Mutations in a minibinder against CowN

The target is CowN, the N(2)-fixation sustaining protein of Dechloromonas aromatica. Its binding site is mostly helical and also takes in residues near both ends of the chain.

Target sequence: MPQDCACRKTDRYVSFQDIDCTGNARRLMEHLDRQLSIPGRSTAFWEYFAKKRAGSAAAKPDDLFLIHSNINQFREFFEQWNDSDALSLLLQIEEECC

Starting binder, 83 residues: NSPAEDERQKQAHYRLMRRRLRELRRRARRLGSPRLMRIYRYLKGVYENTVDFGAEPRGYSAASVRRNYAGFERRYRRFVRRN

The site includes the target's aromatic F45, Y48 and F65, a largely polar stretch from H68 to Q73, the charged K52, E76 and E95, and the cysteines C7 and C98. All structures and changes in binding here come from computation, not experiment. Each mutant is made from, and compared with, the parent sequence, meaning the best binder so far.

1. Q: Suppose D52E and R78K are introduced into the binder. What happens to its binding? A: It is predicted to improve greatly, and this mutant becomes the parent sequence. Binder E52 keeps the salt bridge to target K52 and now packs against it, while giving up aspartate's contacts with target Y48. Binder R78 only grazes target E94 and E95, and K78 makes no lasting contact. Glutamate's longer reach may suit the lysine, but the two mutations share the credit.

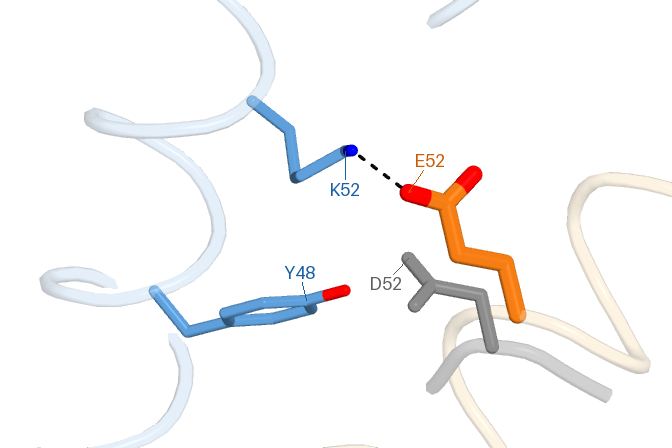
D52E beside target Y48 and K52, with the old side chain gray, the new one orange and target residues blue. The close-ups each come from a single predicted structure, whose polar contacts are dashed; a bond that most other predictions lack is treated as absent in the text.

2. Q: How would you characterise the impact of L16I and N68Q on the bound state? A: The modelled bound state is stabilised, and both mutations are carried forward. Binder position 16, in helix 1, has no steady target contact either way. Binder Q68 loses asparagine's hydrogen bond to the target S69 backbone and only brushes target N72, Q73 and E76. The pose shifts, bringing binder R38, Y42 and V46 against target C98, F65 and S69, respectively. The mutated residues' own contacts do not explain the gain.

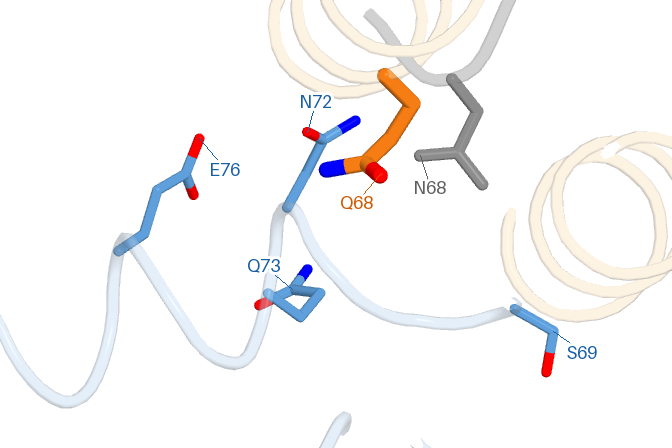
N68Q with target S69, N72, Q73 and E76.

3. Q: What is the binding consequence of R35S with R58N? A: Predicted binding is essentially unaltered, so the parent sequence stays. Binder S35 hydrogen-bonds to target T10, replacing arginine's contacts with target C7. Binder N58 loses the salt bridge to target E47 and most of the packing on A44. Neither arginine seems essential.

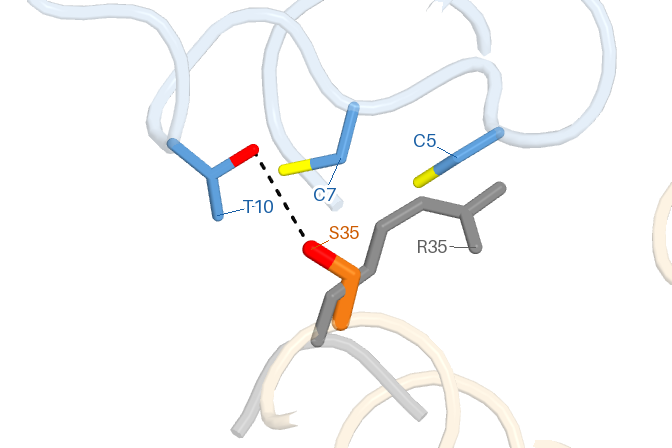
R35S with target C5, C7 and T10.

4. Q: Quick check on E56M: gain, loss, or wash? A: A predicted wash, and it is not kept. In the binder's loop, E56 has no stable partner, whereas M56 rests against target Y48. Meanwhile binder R58 loses target A44 and E47, which may offset the new hydrophobic contact.

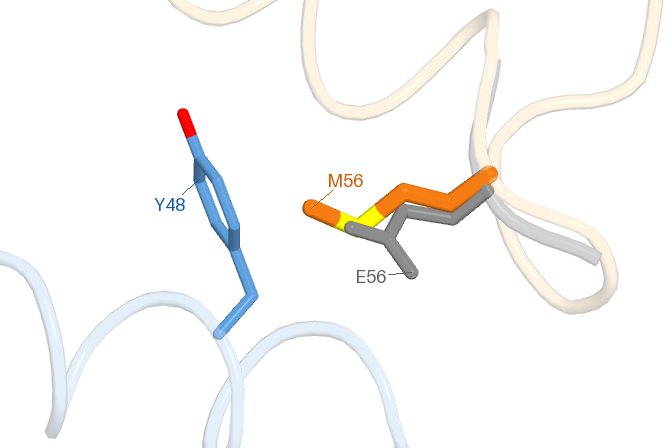
E56M beside target Y48.

5. Q: Suppose the binder receives N49Y and R58L. How does binding respond? A: Little change is expected, and the parent sequence stands. Binder N49 hydrogen-bonds to target Y48, N70 and the S69 backbone, while tyrosine instead packs against those residues plus K52 and L66. Binder L58 loses the salt bridge to target E47 and scarcely reaches A44. Broader packing may compensate for the lost polar bonds.

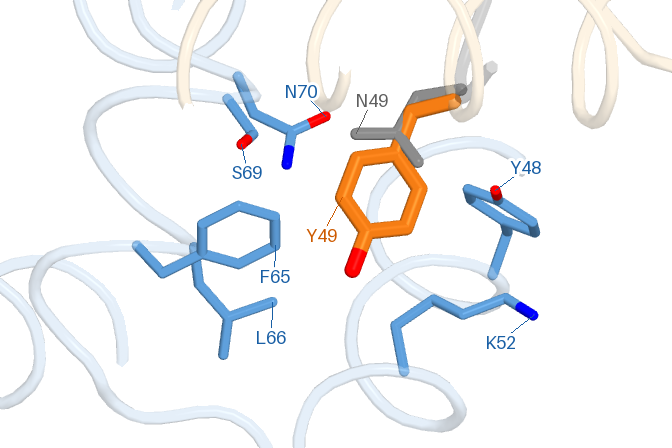
N49Y among target Y48, K52, F65, L66, S69 and N70.

6. Q: How does E52L affect the bound state? A: It is predicted to be strongly destabilised, so E52 stays. Leucine still lies against target Y48, but cannot make glutamate's hydrogen bond to it or the salt bridge to target K52. Nearby, binder N49 loses its bonds to target Y48 and the S69 backbone. Packing alone appears insufficient beside this lysine and tyrosine.

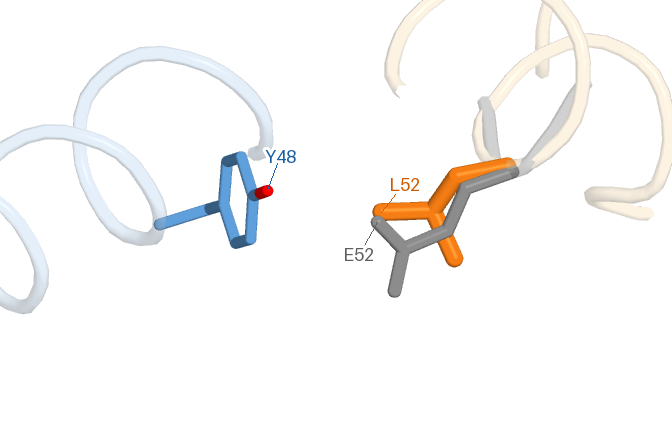
E52L beside target Y48, with the old binder laid onto the new pose.

7. Q: In summary, what does V46M do to binding? A: Computed binding is about the same, and the mutation is left behind. Both valine and methionine sit against target S69, so the longer side chain finds no additional packing partner.

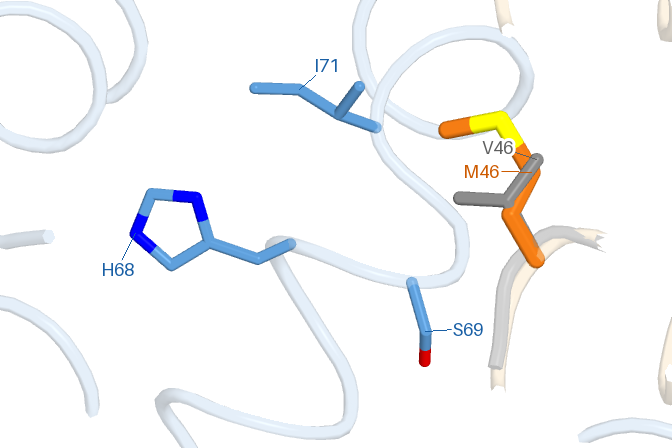
V46M with target H68, S69 and I71.

8. Q: R58V with K78W: gain, loss, or wash? A: A slight predicted loss, so neither is kept. Binder V58 still packs against target A44 but cannot pair with E47. Binder W78 trades the parent sequence's salt bridge to target E95 for packing on target R8 and a hydrogen bond to the C7 backbone. Removing two charge pairs may cost a little more than the new contacts return.

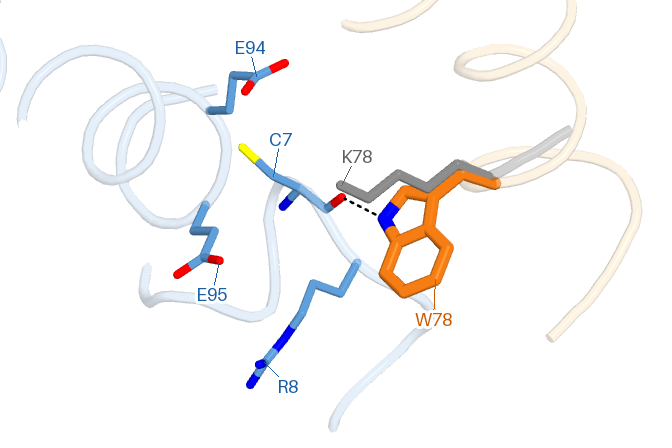
K78W with target C7, R8, E94 and E95.

9. Q: Suppose F79H is introduced. What happens to binding? A: It is expected to weaken sharply, and F79 is retained. This phenylalanine in binder helix 3 leans on target C7. With the smaller, more polar histidine, the complex cannot be modelled reliably. A hydrophobic ring may be needed to seat this end of the binder or to support its fold.

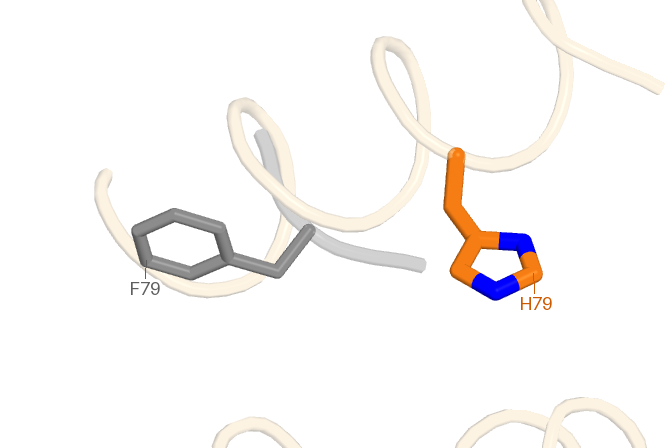
F79H, with the old binder laid onto the new pose and no target residue near enough to draw.

10. Q: How would you describe the effect of Y42E on the bound state? A: The computed bound state is destabilised, and the parent sequence stays. Binder Y42, in helix 2, spans target F65, H68 and C98, whereas glutamate keeps only H68. A smaller, charged side chain probably covers this partly hydrophobic patch poorly.

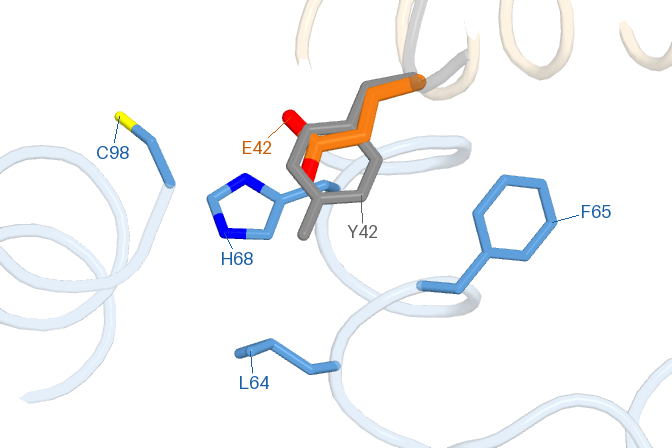
Y42E with target L64, F65, H68 and C98.

11. Q: What do E52D and R58G together mean for binding? A: Greatly reduced predicted binding, so neither is adopted. In the parent sequence, binder E52 and R58 form salt bridges with target K52 and E47, but the mutant's placement is too uncertain to assign contacts. Other mutants lacking R58 suffer little, which points toward the shortened acid, although glycine could also loosen the binder's loop.

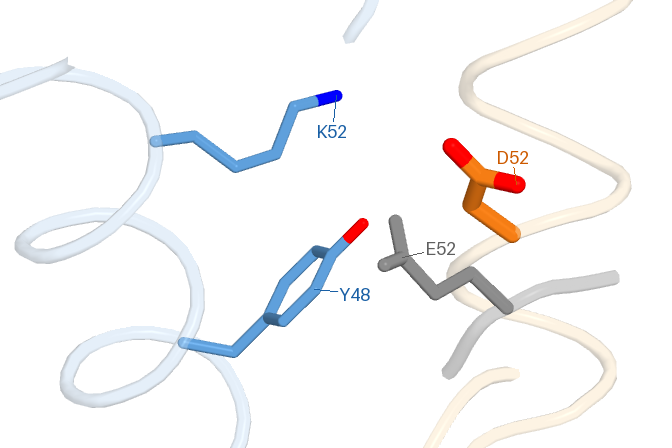
E52D with target Y48 and K52.

12. Q: Quick check on R35K plus R41E: gain, loss, or wash? A: A wash in the prediction, leaving the parent sequence unchanged. Binder K35 lets go of target C7, while binder position 41 only skims target F65 with either charge. Binder R38 and I39 gain packing on target C98, perhaps making up the difference.

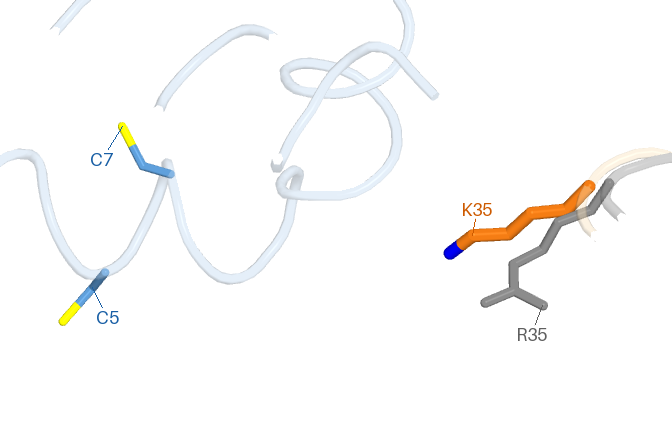
R35K with target C5 and C7.

13. Q: Suppose Y60M and Q68Y are made together. What becomes of binding? A: It is predicted to weaken, and both are dropped. Binder Y60 packs against and hydrogen-bonds to target Q73, whereas M60 holds no lasting contact. Binder Y68 engages far more than glutamine, lying against target F45, N70 and Q73 and bonding to N70, but binder N49 loses its bond to target Y48. Either the missing loop ring or the added bulk could be responsible.

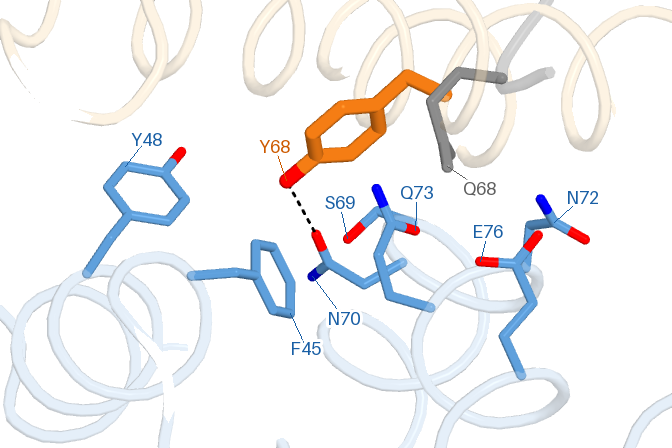
Q68Y among target F45, Y48, S69, N70, N72, Q73 and E76.

14. Q: What impact do Y60F and K78A have on the bound state? A: Its modelled stability is about unchanged, and the parent sequence stands. Binder F60 loses the hydrogen bond to target Q73 but packs against both Q73 and F45. Binder A78 gives up the salt bridge to target E95 and merely grazes the target's N-terminal region. The ring at binder position 60 seems to matter more than its hydroxyl.

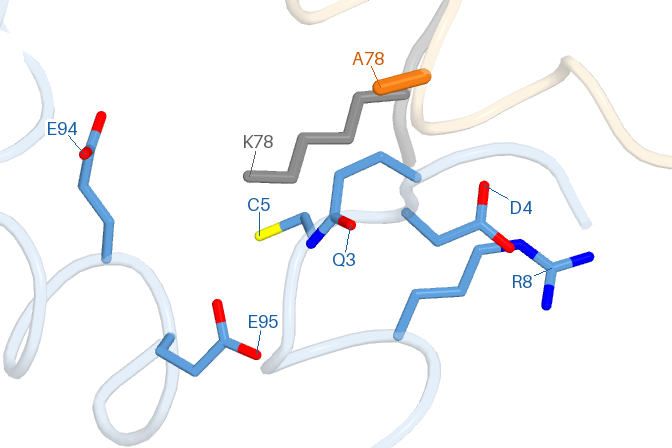
K78A with target Q3, D4, C5, R8, E94 and E95.

15. Q: How would you summarise the binding consequence of Q68N? A: Slightly enhanced predicted binding, and this mutant becomes the parent sequence. The restored asparagine hydrogen-bonds to target Q73, which glutamine hardly reaches. Binder N49 also gains a bond to target S69, and binder Y60 settles against target F45, so the shorter amide may fit better. This suggests that L16I supplies the gain in mutant 2, though no target contact explains how.

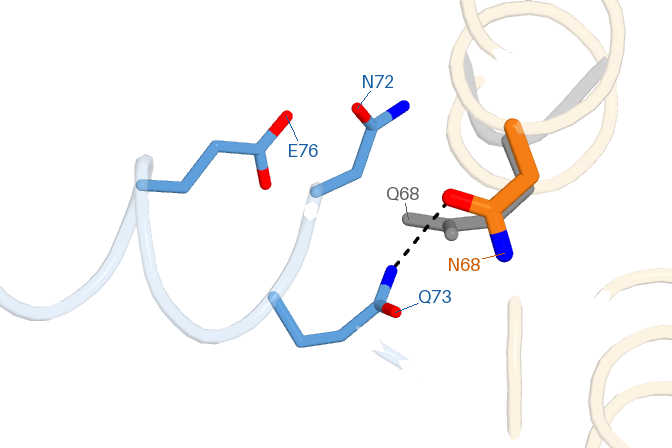
Q68N with target N72, Q73 and E76.

16. Q: P34H with N49E: gain, loss, or wash? A: A computed wash, and neither is kept. Binder position 34 has no persistent target contact before or after. Binder E49 keeps a hydrogen bond to target Y48 and adds a salt bridge to target K52, but its bonds to S69 and N70 give way to packing. The exchanges appear to balance.

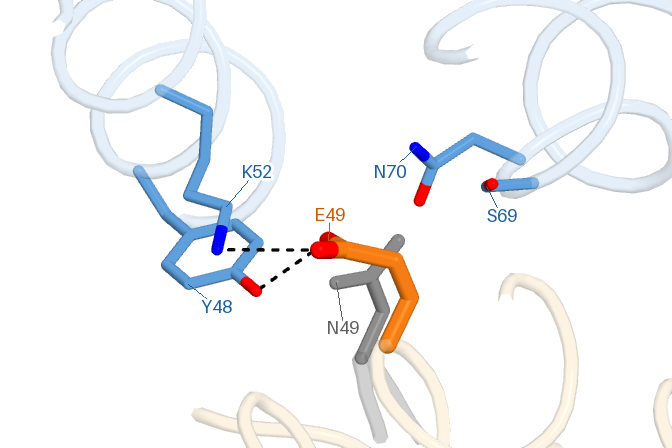
N49E with target Y48, K52, S69 and N70.

The best design overall is mutant 15, which differs from the start by L16I, D52E and R78K. It is predicted to bind far better than the start, with a confidently modelled interface.

Final sequence: NSPAEDERQKQAHYRIMRRRLRELRRRARRLGSPRLMRIYRYLKGVYENTVEFGAEPRGYSAASVRRNYAGFERRYRKFVRRN

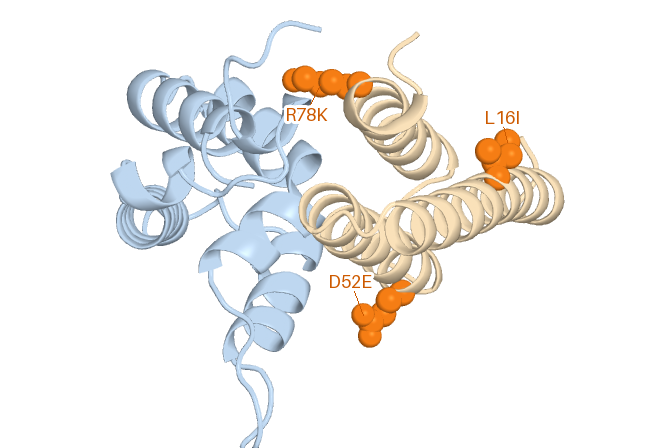
The whole final complex, with the target pale blue, the binder pale orange and side chains that differ from the start as orange spheres.

Against CowN, the predictions favor an interface carried by binder helices 2 and 3 and the loop between them. They prefer glutamate at binder position 52, reaching target K52 and Y48, phenylalanine at 79 against target C7, and tyrosine at 42 across target F65, H68 and C98. More tentatively, they favor an aromatic ring at binder position 60 against target F45 and Q73, asparagine at 68, and isoleucine at 16, which lacks a steady target contact.

Binder positions 34, 35, 41, 46, 49 and 56 tolerate the mutations tried, and 58 and 78 accept some, but extra contacts alone bring no assured gain. The predictions argue against leucine at binder position 52, histidine at 79 and glutamate at 42, and against the pairs E52D with R58G and Y60M with Q68Y.